# Substitutions at a nanobody's interface with a fungal protein

The target is a thiamine-binding protein domain-containing protein from Basidiomycota.

Target sequence: MSSSSDNDLYAVADFCLIPIGTANPSVAEEVAECQRVLEKSGLKFTLHGYGTNLEGPWSQVSKAIHDCHAAVHAKGALRIATDIRIGTRVDRDTPFGEGNDHKVRRVQDILAKSSTSPES

Starting nanobody, numbered sequentially along the chain: EVQLVESGGGVVQPGRSLRLSCAASGFDFEESAMHWVRQAPGKGLEWIGNILPGGYTSYNPSLKSLVTISRDDSTNTLYLQMNSLRAEDTAIYYCARGLGFSGGTTDILPYLDSWGKGTLVTVSS

Predicted structure:
């Protein structure tokens, strides 16, 4: 089927998967499983200290998060809560893979222009 | 076993159009991100663009007006349409399957985990 692709919004997101009721207070193994899922997604993603940035077409981002839940449940977690922040925009195109990085770069550029650093 | 087989290359005159095909097998093509990459004689690899599940495409900005990537999930086939070919488009053209990645699209080549053998396109008058 070749007819449906152009109506999917490009999503720029961050999510934090929280397993509930496991015996181990550490969640590093569950987060690692999410990274293994994302490594197969074809999408741009970046682990950070409090979650994972993820971006792409909305349907693909949603599927990737769903698949993270499925993989973590398969490892024994009975309940999962995930915090998701997801944004879209329609005033201009977001180049593939650039959405989250552009947000960071924009802020860094502003700070560099305001800096009184001796070397800048 | 993942297999990617490109076809449709050959000798073409400048100004003409050419469509390349890539037949895929051994993996879930419909759920995979697929890419085209080329290598001109004596040059490094140049990413052309990709197409995600559901058909979302992205292109190298320097090539965007010249190429179109499409896919047919019912036949597991990836396509590259090239228009207004020039001598500098002479290259080996590869299809590849893409993994999830970090960094920008200029860093995407290491995340292409399976490659075809390529098909040669020669643009000469």

All structures and changes in binding described here are computed predictions, not measurements.

## CDR2 and the middle of CDR3

The first step puts valine in place of the nanobody's Leu52 and serine in place of Gly55, and predicted affinity falls. In the starting design, Leu52 in CDR2 rests against the target's Pro57 and Phe96, while Gly55 only grazes the target's Ser5. The variant cannot be placed reliably on the target, so its contacts are unknown. Valine may be too short to reach both rings, or the loop may need glycine's flexibility, but the two effects cannot be separated. The starting design remains the incumbent, the best design so far.

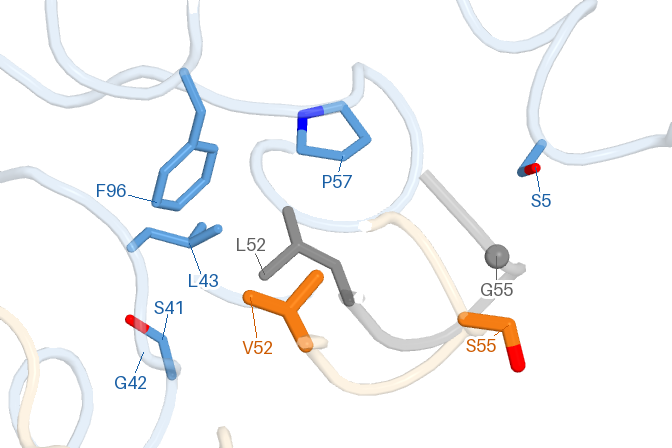
Valine in place of Leu52 and serine in place of Gly55, with old side chains in gray, new ones in orange and target residues, including Ser5, Pro57 and Phe96, in blue. Only one of the repeated predictions is pictured each time, with dashes for its possible hydrogen bonds; the description keeps to bonds found in a majority of the models.

With glutamate in place of Gly55 and tyrosine in place of Phe101, the design ranks lower. Phe101 in CDR3 does two jobs: its backbone forms hydrogen bonds with the backbone of the target's Leu43 and Phe45, and it lies against the target's Leu43, Lys44 and Phe96. No dependable complex emerges for the variant. Either the added charge in CDR2 or the added hydroxyl in CDR3 could be responsible, and neither is kept.

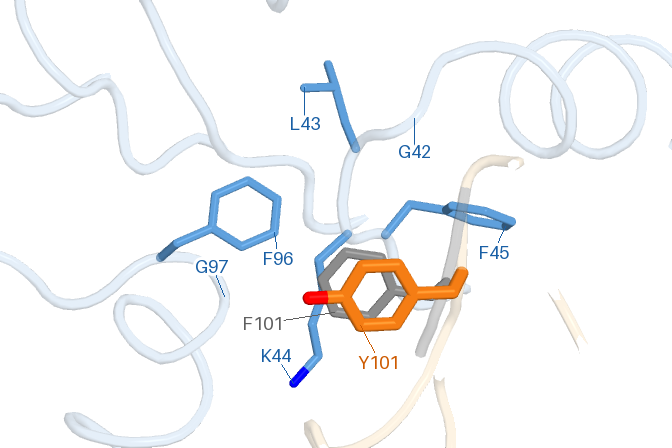
Tyrosine in place of Phe101, with the target's Leu43, Lys44, Phe45 and Phe96.

## Along CDR3

Lysine in place of Pro110 raises predicted affinity, and this design becomes the incumbent. Neither residue makes a lasting contact with the target. The difference appears at the nanobody's Thr105, which leaves the target's Phe96, settles against Gly97 and Glu98, and forms a hydrogen bond with Glu98. Proline restricts the backbone, so replacing it plausibly lets CDR3 sit differently. A residue can thus shape an interface without being part of it.

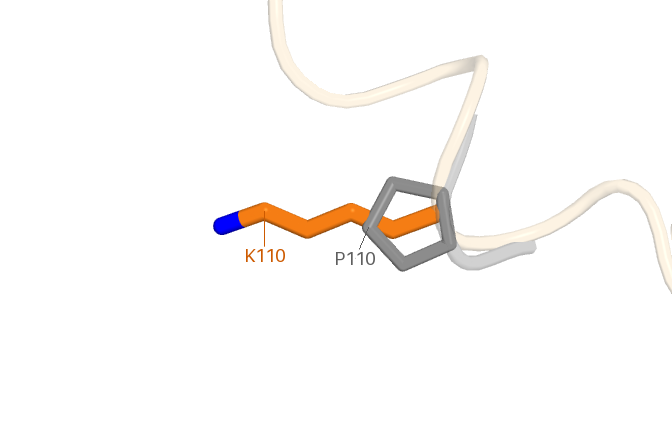
Lysine in place of Pro110, with no target residue near enough to be drawn.

Arginine in place of Ile108 is predicted to weaken binding greatly. Ile108 sets its compact hydrocarbon side chain against the ring of the target's Phe96. Arginine is longer and carries a charge that is costly to remove from water, so it probably suits this nonpolar contact poorly, although the variant's position is too uncertain to show this. Isoleucine stays.

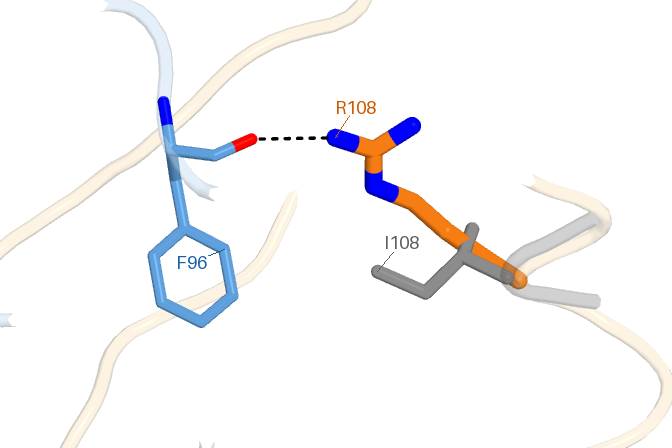
Arginine in place of Ile108, beside the target's Phe96.

When tryptophan goes in place of Ser102, predicted affinity falls steeply. Serine only brushes the target's Lys44, Phe45 and Thr46, but a light contact need not mean there is room to grow. The variant has no trustworthy bound arrangement. One possibility is that the bulky indole pushes the loop off the target's strand and disturbs the backbone bonds of neighbouring Phe101. The incumbent is unchanged.

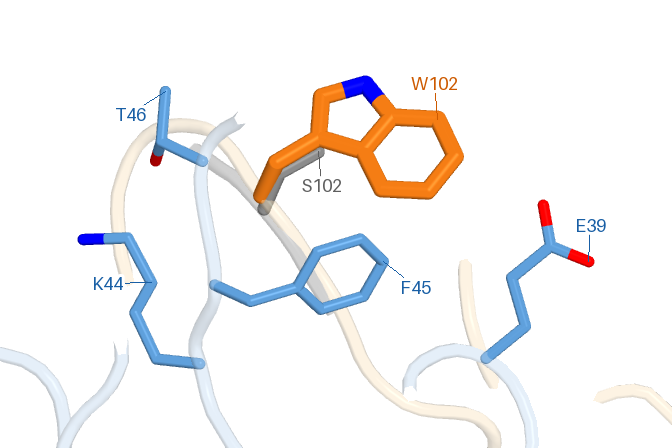
Tryptophan in place of Ser102, with the target's Glu39, Lys44, Phe45 and Thr46.

Histidine in place of Phe101 ranks far lower and is dropped. It keeps a flat ring, but a smaller and more polar one, and the modelled nanobody no longer settles in a definite position. The target's Leu43 and Phe96, with the hydrocarbon stem of Lys44, make a largely nonpolar surround for phenylalanine, which probably offers little to histidine's ring nitrogens.

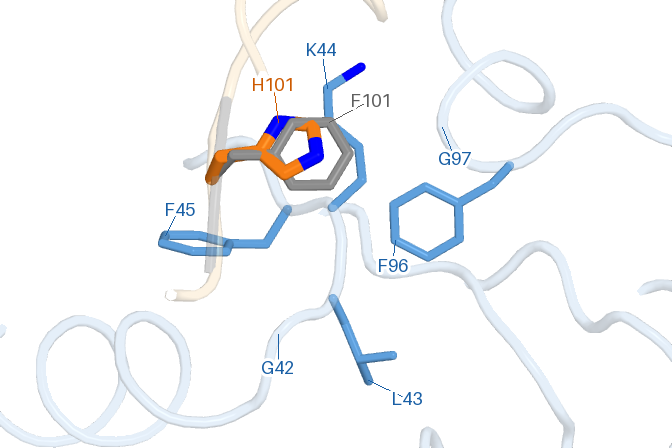
Histidine in place of Phe101, among the target's Leu43, Lys44, Phe45 and Phe96.

## The target's Gln60 helix and Lys44 strand

Lysine in place of Gly54, together with tyrosine in place of Phe101, sharply lowers predicted affinity. In the incumbent, Gly54 makes only glancing contact with the target's Ser5, whereas Phe101 is closely engaged with Leu43 through Phe45 and with Phe96. The variant's contacts cannot be read with confidence. A long, charged side chain may fit the CDR2 turn badly, but this step cannot distinguish that from the tyrosine's effect. Both are discarded.

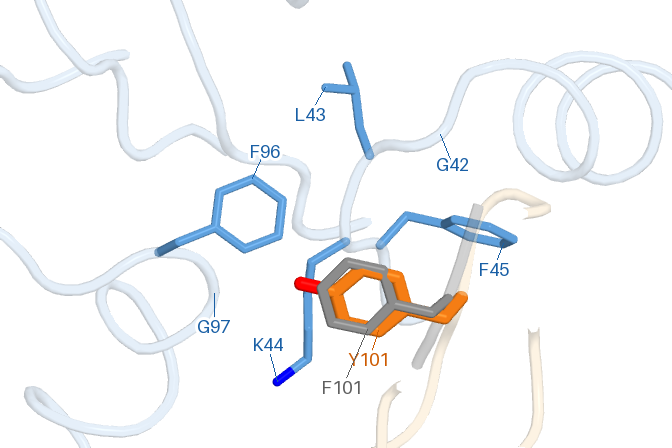
Tyrosine in place of Phe101, shown with the target's Gly42 through Phe45, Phe96 and Gly97.

The next step puts asparagine in place of Pro53 and tryptophan in place of Ser102, and it ranks far below the incumbent. Pro53 has a hydrogen bond from its backbone to the target's Gln60, and its rigid ring may help present that backbone. Ser102 skims the target's strand from Lys44 to Thr46. The variant yields no reliable complex and is set aside. Since the tryptophan already caused a large drop alone, little can be learned about the asparagine.

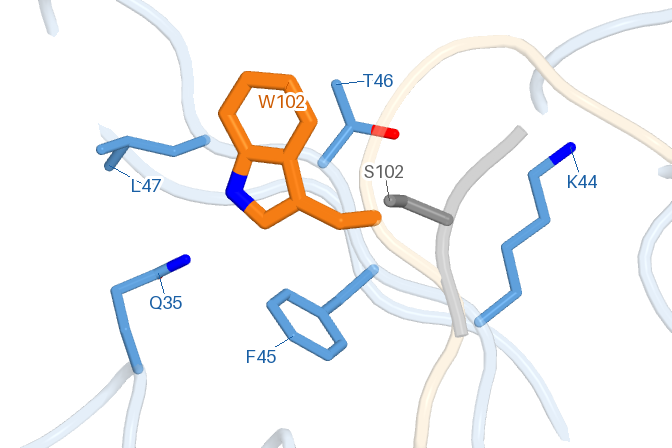
Tryptophan in place of Ser102, with the target's Gln35 and Lys44 through Leu47.

Aspartate in place of Glu31 and tyrosine in place of Gly54 are together predicted to weaken binding. Glu31 in CDR1 forms a salt bridge with the target's Lys63. Aspartate has the same charge but is one carbon shorter, and it holds no stable contact. Tyr54 does reach the target's Gln60, but the hydrogen bond between Gln60 and the nanobody's Pro53 disappears. The new ring contact apparently fails to repay the lost polar interactions, so the incumbent stands.

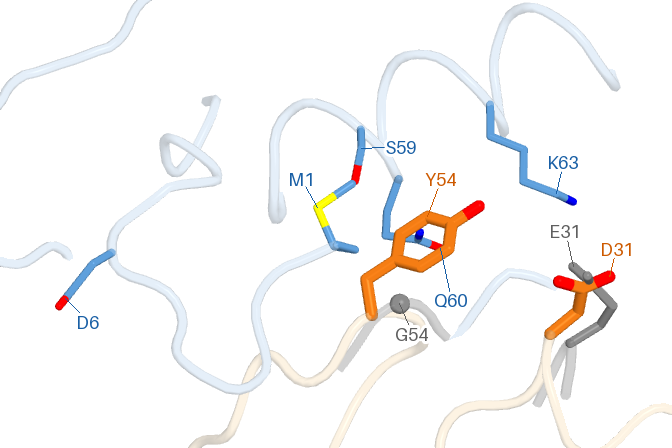
Tyrosine in place of Gly54 and aspartate in place of Glu31, with the target's Ser59, Gln60 and Lys63.

Tyrosine in place of Phe101, now on its own, brings a large fall in predicted affinity. The only addition is a hydroxyl at the tip of the ring, yet the complex becomes uncertain. The space among the target's Leu43, Lys44 and Phe96 may be too tight or too nonpolar for that group, and a preference for nonpolar rings would also explain the histidine result. This substitution could account for the losses in both earlier pairs that contained it. Phenylalanine is retained.

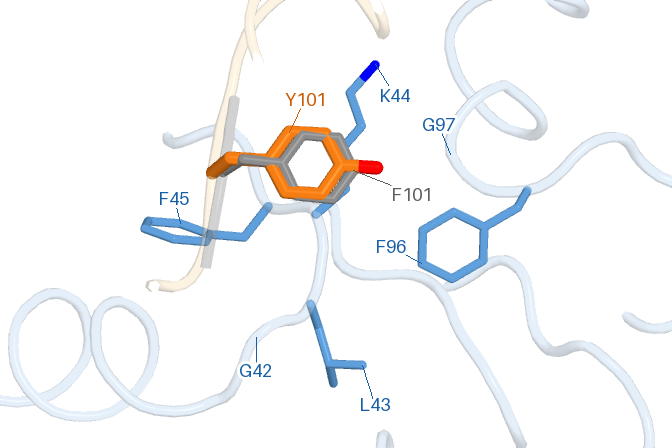
Tyrosine in place of Phe101, next to the target's Leu43, Lys44 and Phe96.

With serine in place of Thr105, the design ranks lower and is not carried forward. Threonine lies against the target's Gly97 and Glu98 and forms a hydrogen bond with the latter. Serine keeps the hydroxyl but loses those contacts, making only a faint one with the target's Lys44. Threonine's methyl group probably both adds contact surface and helps orient the hydroxyl.

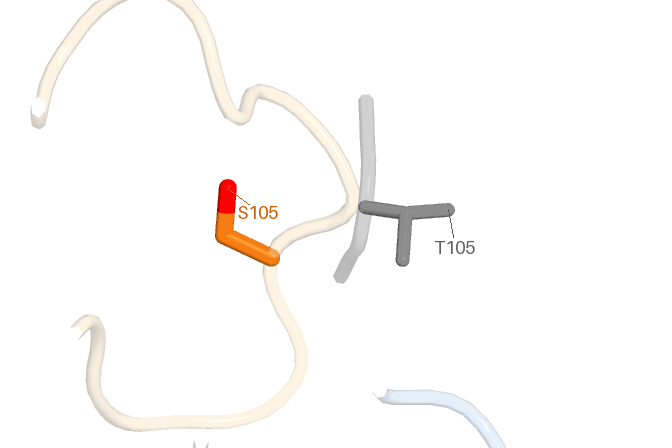
Serine in place of Thr105, with the old binder laid onto the new pose and no target residue close enough to be drawn.

Tryptophan in place of Gly103 is predicted to weaken binding severely. The backbone of Gly103 forms a hydrogen bond with the target's Lys44, and no credible bound structure is found once it is replaced. Glycine can approach a surface closely and adopt backbone angles that other residues resist, and tryptophan may forfeit either advantage. The glycine stays.

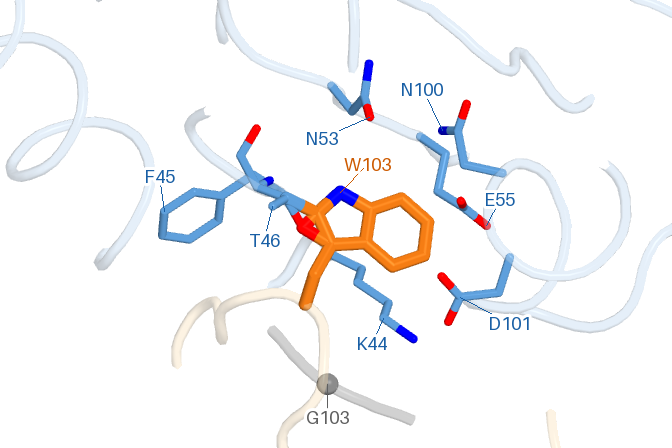
Tryptophan in place of Gly103, with target residues including Lys44, Thr46, Asn53 and Glu55.

## Around the target's Pro57 and Phe96

Isoleucine in place of both Leu52 and Leu99 ranks far lower. Leu52 contacts the target's Pro57 and Phe96, while Leu99 in CDR3 just reaches the target's Glu39 and Gly42. Isoleucine has the same atoms as leucine but branches closer to the backbone, as does the valine tried earlier at position 52. That shape may be unwelcome there, but neither was tested alone, and this variant has no reliable placement to inspect. Neither isoleucine is kept.

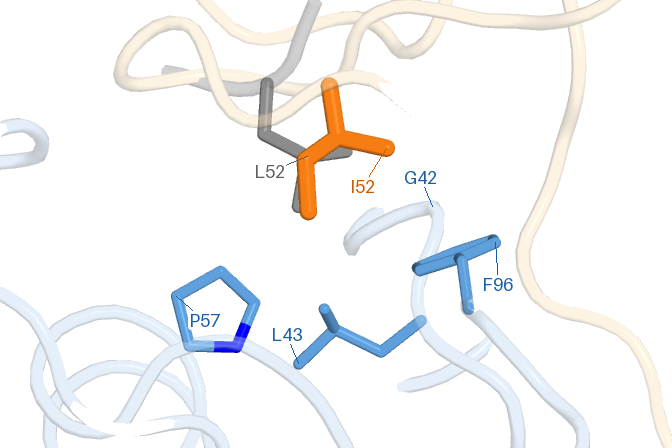
Isoleucine in place of Leu52, with the target's Gly42, Leu43, Pro57 and Phe96.

Tyrosine in place of Leu52 is predicted to strengthen binding, giving a new incumbent that also carries Lys110. The tyrosine keeps the contact with the target's Pro57 and trades Phe96 for Leu43. Elsewhere, the nanobody's framework residue Trp47 comes against the target's Phe96, and its Lys64 gains a salt bridge with the target's Asp93. The longer, flat side chain seems to span the surface between Leu43 and Pro57 better, though some of the gain may come from these accompanying shifts.

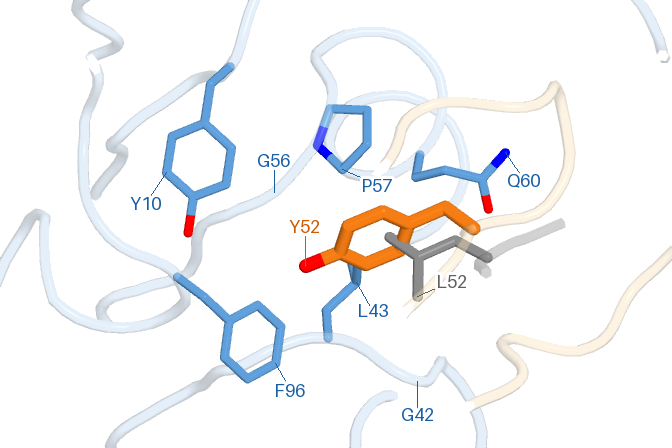
Tyrosine in place of Leu52, with the target's Gly42, Leu43, Pro57, Gln60 and Phe96.

Leucine in place of Ile108 leaves predicted affinity about the same, so the incumbent keeps isoleucine. Both side chains lean on the target's Phe96. Taken with the arginine result, this suggests that the position needs a nonpolar group of about this size and cares little about where it branches.

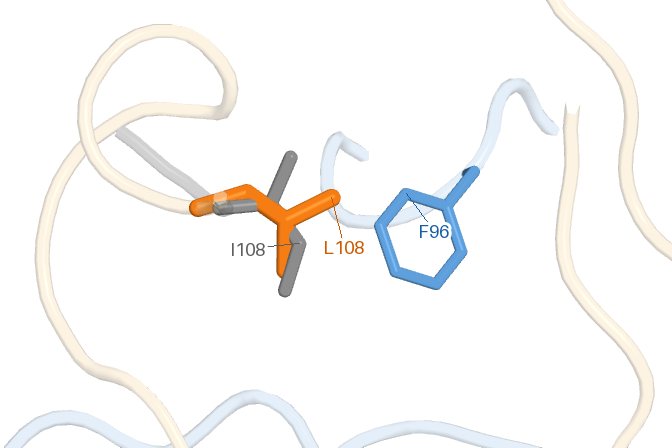
Leucine in place of Ile108, beside the target's Phe96.

With tyrosine in place of Ser32 and proline in place of Ser58, predicted affinity rises, and both substitutions join the incumbent. Position 32 in CDR1 has no persistent target contact before or after. Pro58 meets the target's Phe96 as serine did, but offers it a nonpolar ring. Meanwhile the nanobody's Tyr52 gains contacts with the target's Gly42 and Gln60, including a hydrogen bond to the Gly42 backbone. Against this, the nanobody's Asn50 loses touch with Phe96, and the Lys64 salt bridge goes. A better-seated CDR2 could explain the gain, but neither substitution can be credited alone.

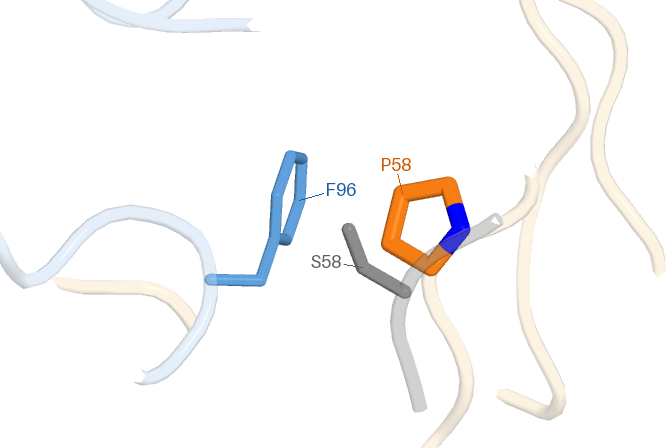
Proline in place of Ser58, beside the target's Phe96.

Phenylalanine in place of Tyr56 ranks about level with the incumbent, and tyrosine is retained. Either ring lies against the target's Tyr10 and Pro57, so the ring appears to do the work and the hydroxyl to add little. Compare position 101, where the same chemical difference matters greatly.

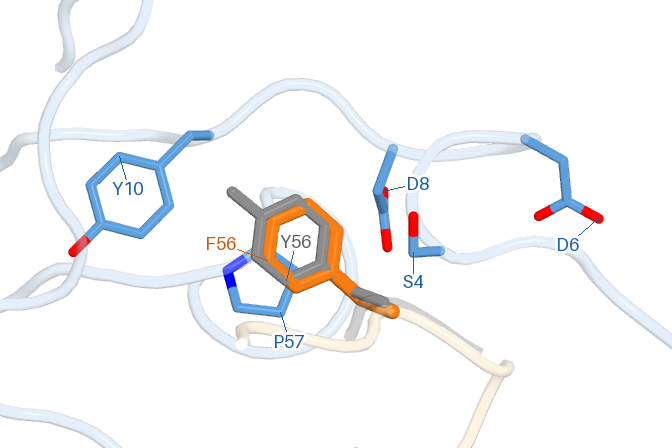
Phenylalanine in place of Tyr56, with the target's Asp8, Tyr10 and Pro57.

## The interface as a whole

The best design overall carries Tyr32, Tyr52, Pro58 and Lys110. It ranks far higher than the starting nanobody, and its interface is predicted with confidence.

Its sequence: EVQLVESGGGVVQPGRSLRLSCAASGFDFEEYAMHWVRQAPGKGLEWIGNIYPGGYTPYNPSLKSLVTISRDDSTNTLYLQMNSLRAEDTAIYYCARGLGFSGGTTDILKYLDSWGKGTLVTVSS

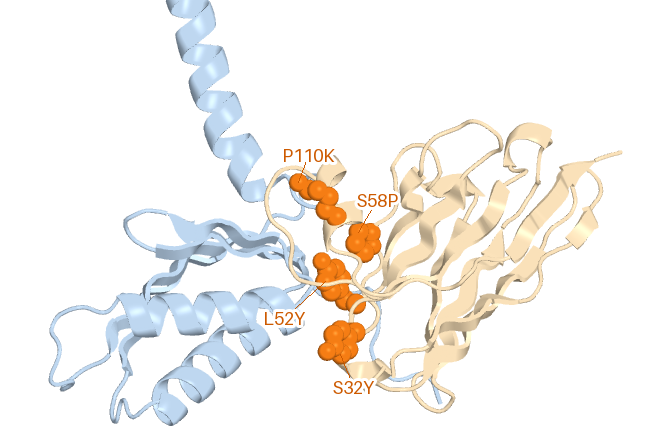
The whole final complex, with the target in pale blue, the binder in pale orange and the side chains that differ from the start as orange spheres.

The predictions favor a binder whose CDR3 lies backbone to backbone with the target: Gly100 bonded to the target's Glu39, and Phe101 to its Leu43 and Phe45. Position 101 does best with phenylalanine's nonpolar ring, followed by a small Ser102 and by Gly103, whose backbone meets the target's Lys44.

They also favor surrounding the target's Phe96 with nonpolar surface, supplied in the final complex by the binder's Trp47, Tyr52, Pro58, Phe101, Thr105 and Ile108, with leucine serving about equally at 108. Around the target's Pro57, the preference is for tyrosine at binder position 52, where it also bonds to the target's Gly42, while tyrosine or phenylalanine suits 56. The binder's Glu31 and Pro53 supply polar links to the target's Lys63 and Gln60. Away from the contact surface, lysine is favored over proline at 110.

The predictions argue against polar rings at 101, tryptophan at 102 or 103, arginine at 108 and serine at 105. On the weaker evidence of paired substitutions, they also discourage valine or isoleucine at 52, shortening Glu31, and replacing the glycines at 54 and 55.